Client: The target is a bacterial putative pre-16S rRNA nuclease, with this sequence: MIVLALDPGSRRVGVALSDPGGSFAFPQPPIEVTAGDGHLAAIARLVAERQVERIVVGLPIGLDGREGPAAKSARRFAAAVERATGRPVELFDERFTTTQAHREMIAAGRKRKHRRGAVDSAAAALLLESWLAARQEPHP

The starting minibinder is: RRRRRRRRRRRRITLAQIRNALENFDIYIDAVPDPDDFDYAVMAHFRRQVERIARLTGSPRIERLAARLIRTIDRILALREAAQ

Predicted starting complex, target first:
Amino acid sequence: MIVLALDPGSRRVGVALSDPGGSFAFPQPPIEVTAGDGHLAAIARLVAERQVERIVVGLPIGLDGREGPAAKSARRFAAAVERATGRPVELFDERFTTTQAHREMIAAGRKRKHRRGAVDSAAAALLLESWLAARQEPHP
Amino acid sequence: RRRRRRRRRRRRITLAQIRNALENFDIYIDAVPDPDDFDYAVMAHFRRQVERIARLTGSPRIERLAARLIRTIDRILALREAAQ
């Protein structure tokens, strides 16, 4: 099952895709946000082209468990993506990504250079990796 | 014809999965228009996923492919550091 993770930002949407077996998460080129919802059309095209069956959107909840404006924006984005793609969209709590060290490396990279790039897609890939790990159960 | 009965409940790393990793890596690299825009966090993430493939596989062939990709990623990271 190919799973798409999206990490929405104001200028770009971070993108990650799983392998067909749903074991690994790989960053993809980010999608630029446009005023005319062109990013939703681009997401729908990616979903069709890559045969995505499920979409995950990060839910940015603070460490205290409270939802702020970013979480509400993520919920609106998830609804728009579901409408545009016809695929089920799941919101996933970003507080527990795979590694805190990896989050710190992303923050360090942002300090060094923040013009363009897939910093958002690294976050999407962490989100997807965490989601895949949470859903995989060992079946001895 | 006898084969040991093994439940395939665990996900085994296949050749297709390492090839998928390579394909996604190539897609990302081709989409980056400026080497100065290489995202360290993205490269580190690719490296970590490929390392996971290498650790989880029981296949020497897949281990060798993963090692080759890791070396490529490390070369890219070294070039980015030198360009800074």
């Amino acid at each position: 099952m190919i799973v798409l993770a999206l990490d929405p930002g104001s200028r770009r949407v971070g993108v990650a895709l799983s392998d067909p077996g749903g074991s690994f998460a790989f960053p993809q080129p980010p999608i630029e946000v446009t005023a005319g919802d062109g990013h939703l059309a681009a997401i729908a095209r990616l979903v069709a082209e890559r045969q995505v069956e499920r979409i995950v959107v990060g839910l940015p909840i603070g460490l205290d468990g409270r939802e702020g404006p970013a979480a509400k924006s993520a919920r609106r984005f998830a609804a728009a993506v579901e409408r545009a793609t016809g695929r089920p969209v799941e919101l996933f709590d970003e507080r527990f990504t795979t590694t805190q060290a990896h989050r710190e490396m992303i923050a360090a990279g942002r300090k060094r250079k923040h013009r363009r790039g897939a910093v958002d897609s690294a976050a999407a890939a962490l989100l997807l990796e965490s989601w895949l790990a949470a859903r995989q159960e060992p079946h001895p | 014809r006898r084969r040991r009965r093994r439940r395939r409940r665990r996900r085994r790393i296949t050749l297709a999965q390492i090839r998928n990793a390579l394909e996604n890596f190539d897609i990302y690299i081709d989409a980056v228009p400026d080497p100065d825009d290489f995202d360290y966090a993205v490269m580190a993430h690719f490296r970590r996923q490929v390392e996971r493939i290498a650790r989880l596989t029981g296949s020497p062939r897949i281990e060798r492919l993963a090692a080759r990709l890791i070396r490529t990623i490390d070369r890219i990271l070294a070039l980015r550091e030198a360009a800074q």

Consultant: All the structures and binding effects we discuss come from computation rather than measurement.

Client: What does D39→N + V42→T do to the starting binder?

Consultant: It is predicted to diminish binding sharply. Originally, the binder's loop residue D39 rests against target A118 and V119, hydrogen-bonding to the latter's backbone, while V42 in helix 2 touches target P27, A118 and A122. The variant docks differently, with N39 and T42 bonding to the backbones of target E104 and A101. The new bonds apparently don't make up for the old fit.

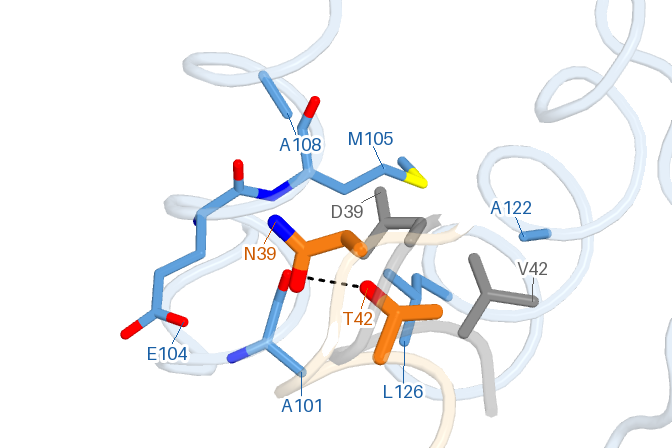
D39→N + V42→T near target A101 and E104, with the old binder overlaid on the new pose, old side chains in gray, new ones in orange and target residues in blue. Dashes in these pictures mark polar contacts in a single prediction; a bond that most other predictions lack is treated as absent in the text.

Client: And D37→V + A41→P + V42→T?

Consultant: Predicted binding diminishes, and the binder again sits differently. Its V37 reaches target R112 and D120, but P41 only grazes target M105, and T42 lacks valine's contact with target P27. Proline may disturb the start of helix 2, though its effect isn't isolated.

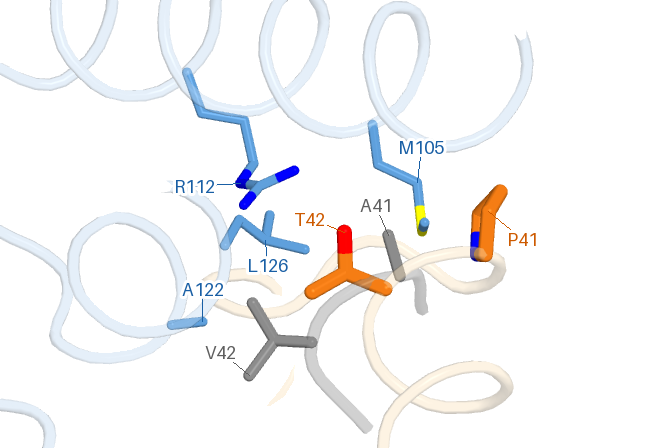
A41→P + V42→T near target M105, A122 and L126, with the old binder overlaid on the new pose.

Client: How about D39→Y + Q49→R?

Consultant: That pair is predicted to diminish binding greatly, leaving no reliable placement for the binder. Its Q49, in helix 2, normally lies against target F26 and hydrogen-bonds to target E129 and the A25 backbone. Arginine may be too long for that arrangement, or tyrosine too bulky to replace D39.

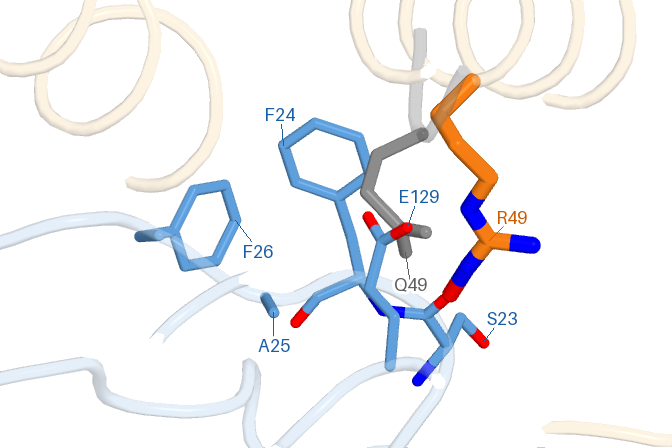
Q49→R with target A25, F26 and E129.

Client: What comes of D36→A + F46→L + L56→A?

Consultant: A steep drop in predicted binding, with no dependable complex. Binder D36 has no lasting target contact, but in helix 2, F46 covers target F26 and P27, and L56 meets target F24. Shrinking both probably strips away hydrophobic contact.

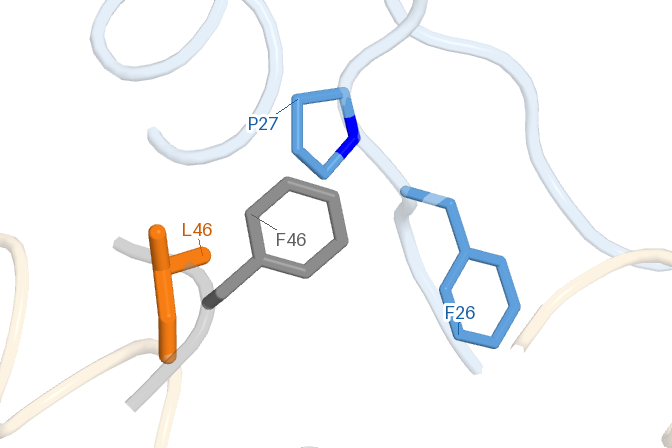
F46→L beside target F26 and P27.

Client: What about Y28→S + F46→M?

Consultant: Binding is predicted to diminish severely, and the docking becomes uncertain. The binder's Y28, in helix 1, only brushes target P27, Q28, P29 and A118. Methionine keeps position 46 hydrophobic but lacks a flat ring, which may matter against target F26 and P27.

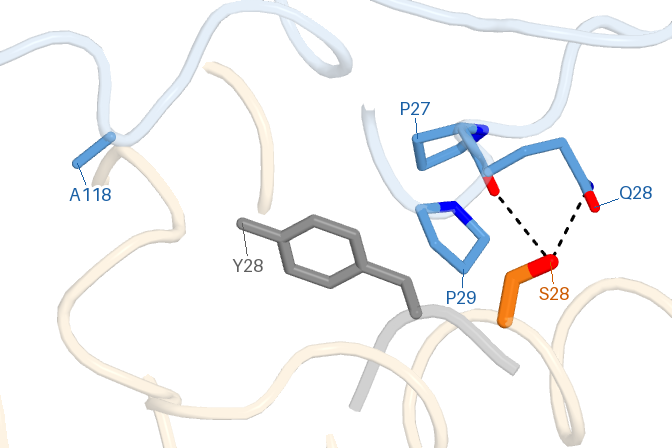
Y28→S near target P27, Q28, P29 and A118.

Client: And A21→S + F46→V?

Consultant: This too is predicted to diminish binding greatly, with no trustworthy pose. Binder A21, in helix 1, and F46 both touch target F26. Making one polar and the other smaller plausibly leaves that ring poorly covered.

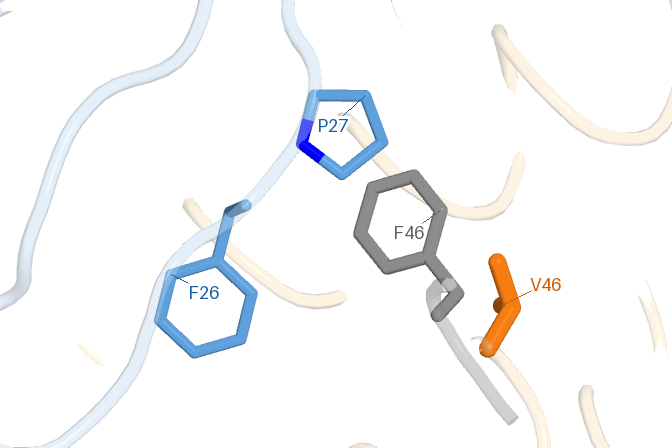
F46→V with target F26 and P27.

Client: What happens with N20→F + N24→S + D39→N?

Consultant: The combination is predicted to boost binding and becomes the reference. In binder helix 1, N20 touches only target D19, whereas F20 spreads across L17, S18, D19, P20, F26 and R50. S24 keeps its predecessor's contact with target F26 and hydrogen bond to Q28, but not the bond to R50. N39 only skims target A122. The ring's broad coverage is a likely contributor, though the three mutations arrive together.

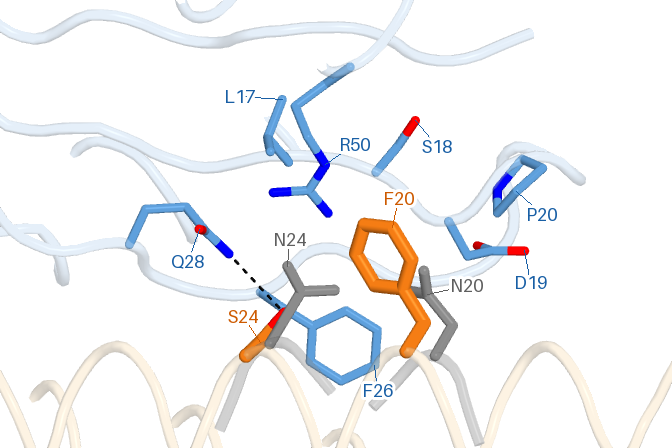
N20→F + N24→S among target D19, P20, F26, Q28 and R50.

Client: From that reference, what does Y28→W + F46→M do?

Consultant: It diminishes predicted binding sharply, and no credible complex emerges. Binder Y28 lightly touches target Q28, P29 and P30, where tryptophan might not fit. Still, F46→M now gives a large loss with either a smaller or a larger residue at 28, which casts suspicion on removing the phenylalanine.

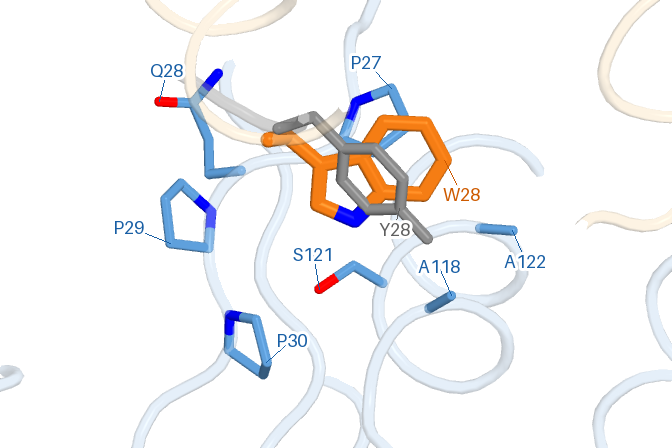
Y28→W near target Q28, P29 and P30.

Client: How does Q17→R + A21→I fare?

Consultant: Expect greatly diminished binding, with the binder's position unresolved. In helix 1, Q17 lies against target D19 and A21 against target F26. Arginine could in principle pair with the aspartate, but branched isoleucine may crowd a spot where alanine fits closely.

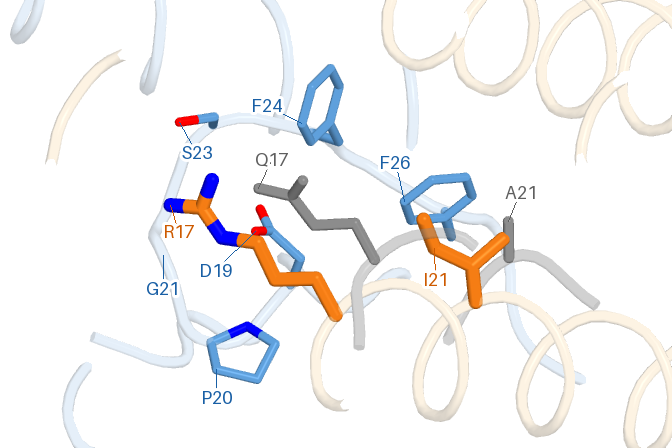
Q17→R + A21→I near target D19, F24 and F26.

Client: And A31→G + V42→I + R52→T?

Consultant: These are predicted to diminish binding. Binder I42 adds target S121 to valine's contacts, but G31 in helix 1 loses most of alanine's contact with target P29. In helix 2, T52 still touches target F24 but lacks arginine's salt bridge to E129 and bond to the S23 backbone. Binder L56 also leaves target F24. The losses seem to outweigh the gains.

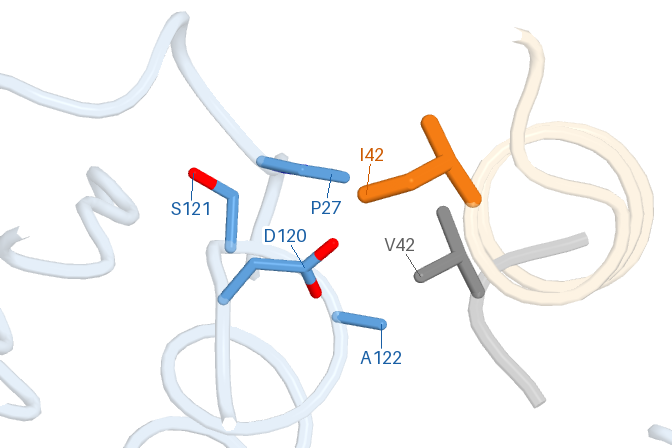
V42→I beside target P27, S121 and A122.

Client: What about F38→R + H45→I?

Consultant: Predicted binding gets a boost, making this the reference. In binder helix 2, I45 gives up histidine's bond to the target A25 backbone and its contact with E129, and nestles among target P27, A122, A125 and L126. That nonpolar patch should suit an aliphatic side chain. In the loop, R38 reaches the target's acidic D120, where F38 has no consistent contact. Either could be responsible.

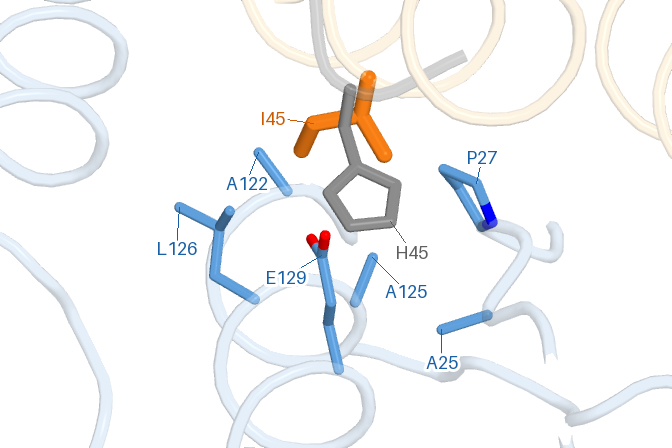
H45→I among target P27, A122, A125 and L126.

Client: What does Q49→N + L56→I do?

Consultant: It is predicted to boost binding, and both mutations join the reference. The shorter binder N49 keeps the bond to the target A25 backbone, drops the one to E129, and lies against F24 and F26. Binder I13 and I56 no longer hold target F24, but Q17 moves onto it, trading a bond to target D19 for one to S23. Binder R52 loses its S23 bond while pairing with target E129. The benefit may lie in this rearrangement as a whole.

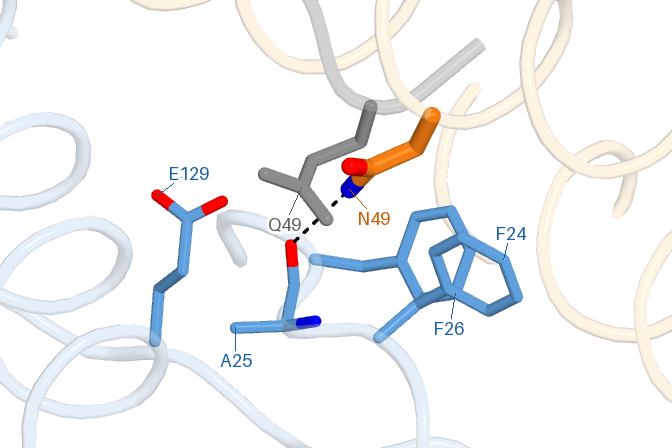
Q49→N with target F24, A25, F26 and E129.

Client: And D37→Y + I45→A + F46→W?

Consultant: Binding is predicted to diminish heavily. The pose shifts, and binder A45 only grazes target P27 and A125, probably leaving isoleucine's patch underfilled. W46 still meets target F26 and P27, while Y37 finds no lasting partner. The binder also loses Q17's contact with target F24 and R52's salt bridge.

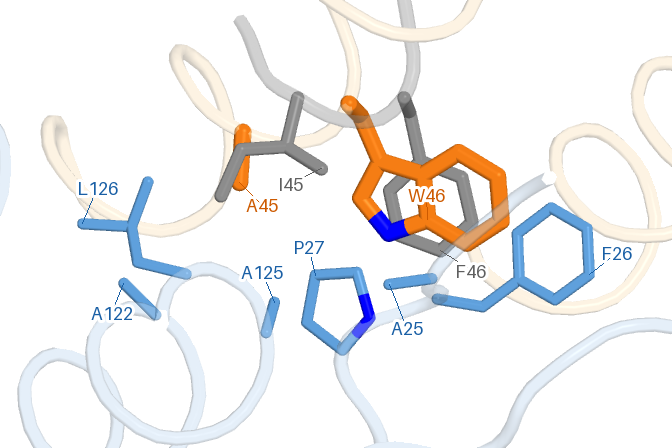
I45→A + F46→W near target F26, P27, A125 and L126.

Client: How about F20→Y + I53→Y?

Consultant: The prediction is sharply diminished binding. Binder Y20 adds hydrogen bonds to target R50 and the S18 backbone. In helix 2, Y53 keeps isoleucine's contact with target F24, reaches F26 and bonds to D19. Meanwhile, binder Q17 leaves target S23 and F24, and binder S24 leaves F26. The contacts don't readily explain so large a loss, though burying hydroxyls can cost more than their bonds repay.

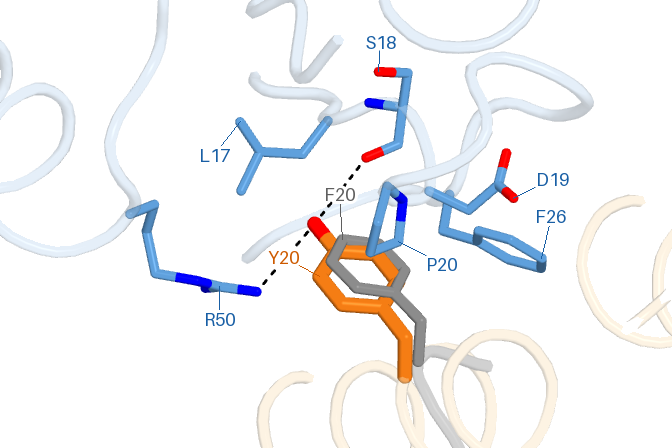
F20→Y with target S18, D19, P20, F26 and R50.

Client: What follows from Q17→I + V42→T + I70→A?

Consultant: A large fall in predicted binding. Binder I17 still touches target F24 but cannot hydrogen-bond to S23. T42 stays on target P27 and bonds to the A122 backbone, while binder F46 loses target F26. Position 70, in helix 3, has no regular target contact either way, so shrinking it might instead loosen the binder's fold.

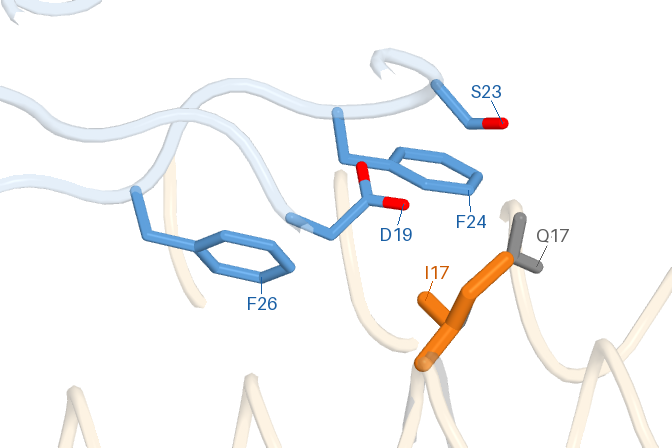
Q17→I near target S23 and F24.

Client: And V42→T + R52→K?

Consultant: Predicted binding is essentially unchanged, and the reference stays. Binder T42 keeps target P27 but loses A122, while K52 keeps target F24 without the E129 salt bridge. Both contacts therefore seem dispensable here, and V42→T alone is unlikely to explain the earlier losses.

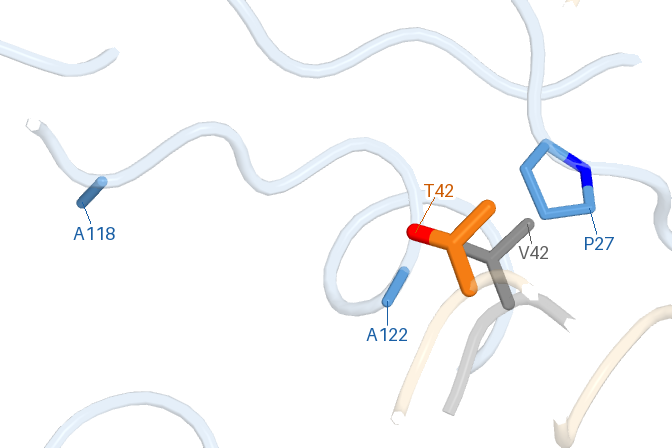
V42→T beside target P27, A118 and A122.

Client: What about I27→N + A41→M + N49→L?

Consultant: They are predicted to diminish binding greatly. Binder L49 keeps target F24 and F26, but its side chain cannot bond to the A25 backbone. In helix 1, polar N27 only brushes target P29, which isoleucine rests against, and binder Y28 loses target Q28. M41's firmer contact with target M105 apparently doesn't compensate.

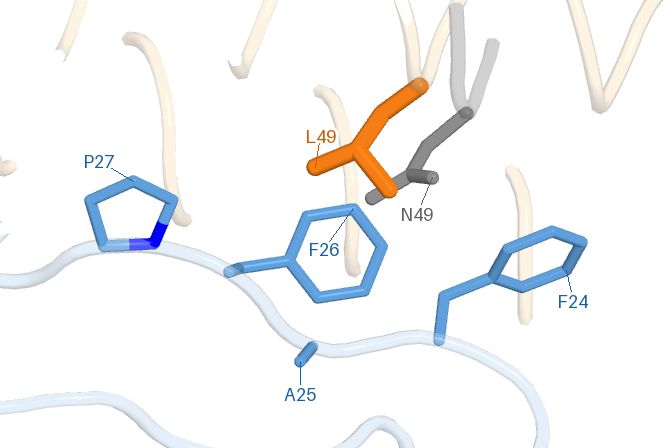
N49→L with target F24, A25, F26 and P27.

Client: Which design comes out best overall?

Consultant: The one carrying N20→F + N24→S + F38→R + D39→N + H45→I + Q49→N + L56→I. It is predicted to bind far better than the start, with a confidently modelled interface: RRRRRRRRRRRRITLAQIRFALESFDIYIDAVPDPDDRNYAVMAIFRRNVERIARITGSPRIERLAARLIRTIDRILALREAAQ

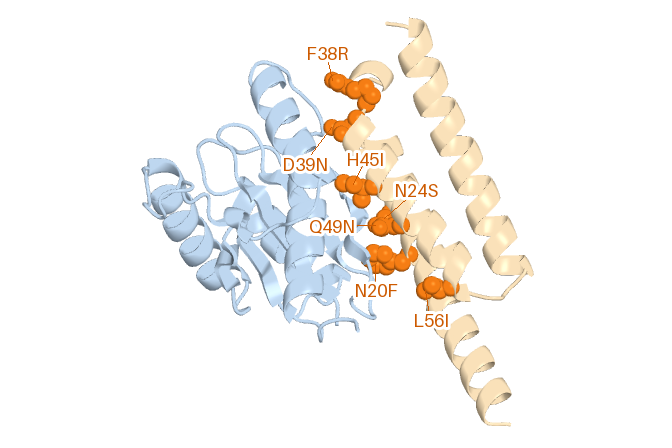
The final complex, with the target pale blue, the binder pale orange and side chains that differ from the start as orange spheres.

Client: So what does this target want from a binder?

Consultant: The predictions favor close nonpolar coverage of the target's F24 to P29 stretch and the neighboring helix at A122, A125 and L126. From binder helix 1, that means phenylalanine at 20 against target P20 and F26, small A21 and S24 beside F26, and I27, Y28 and A31 around P29. Helix 2 supplies valine, or perhaps threonine, at 42, isoleucine at 45 in the nonpolar patch, phenylalanine at 46 over target F26 and P27, and I53 on target F24.

They also favor a few well-placed polar groups: binder N49 bonding to the target A25 backbone, Q17 to target S23, and S24 to target Q28. Binder R48 and R52 pair with target E129, though the latter bridge appears optional.

The changes to avoid are replacing F46 or A21, shrinking I45, and removing the amide at 17 or 49. Each appears only in variants with large predicted losses, although always alongside other mutations. Nor do the predictions favor adding hydrogen bonds, as with tyrosines at 20 and 53, at the expense of the existing fit around target F24 and F26.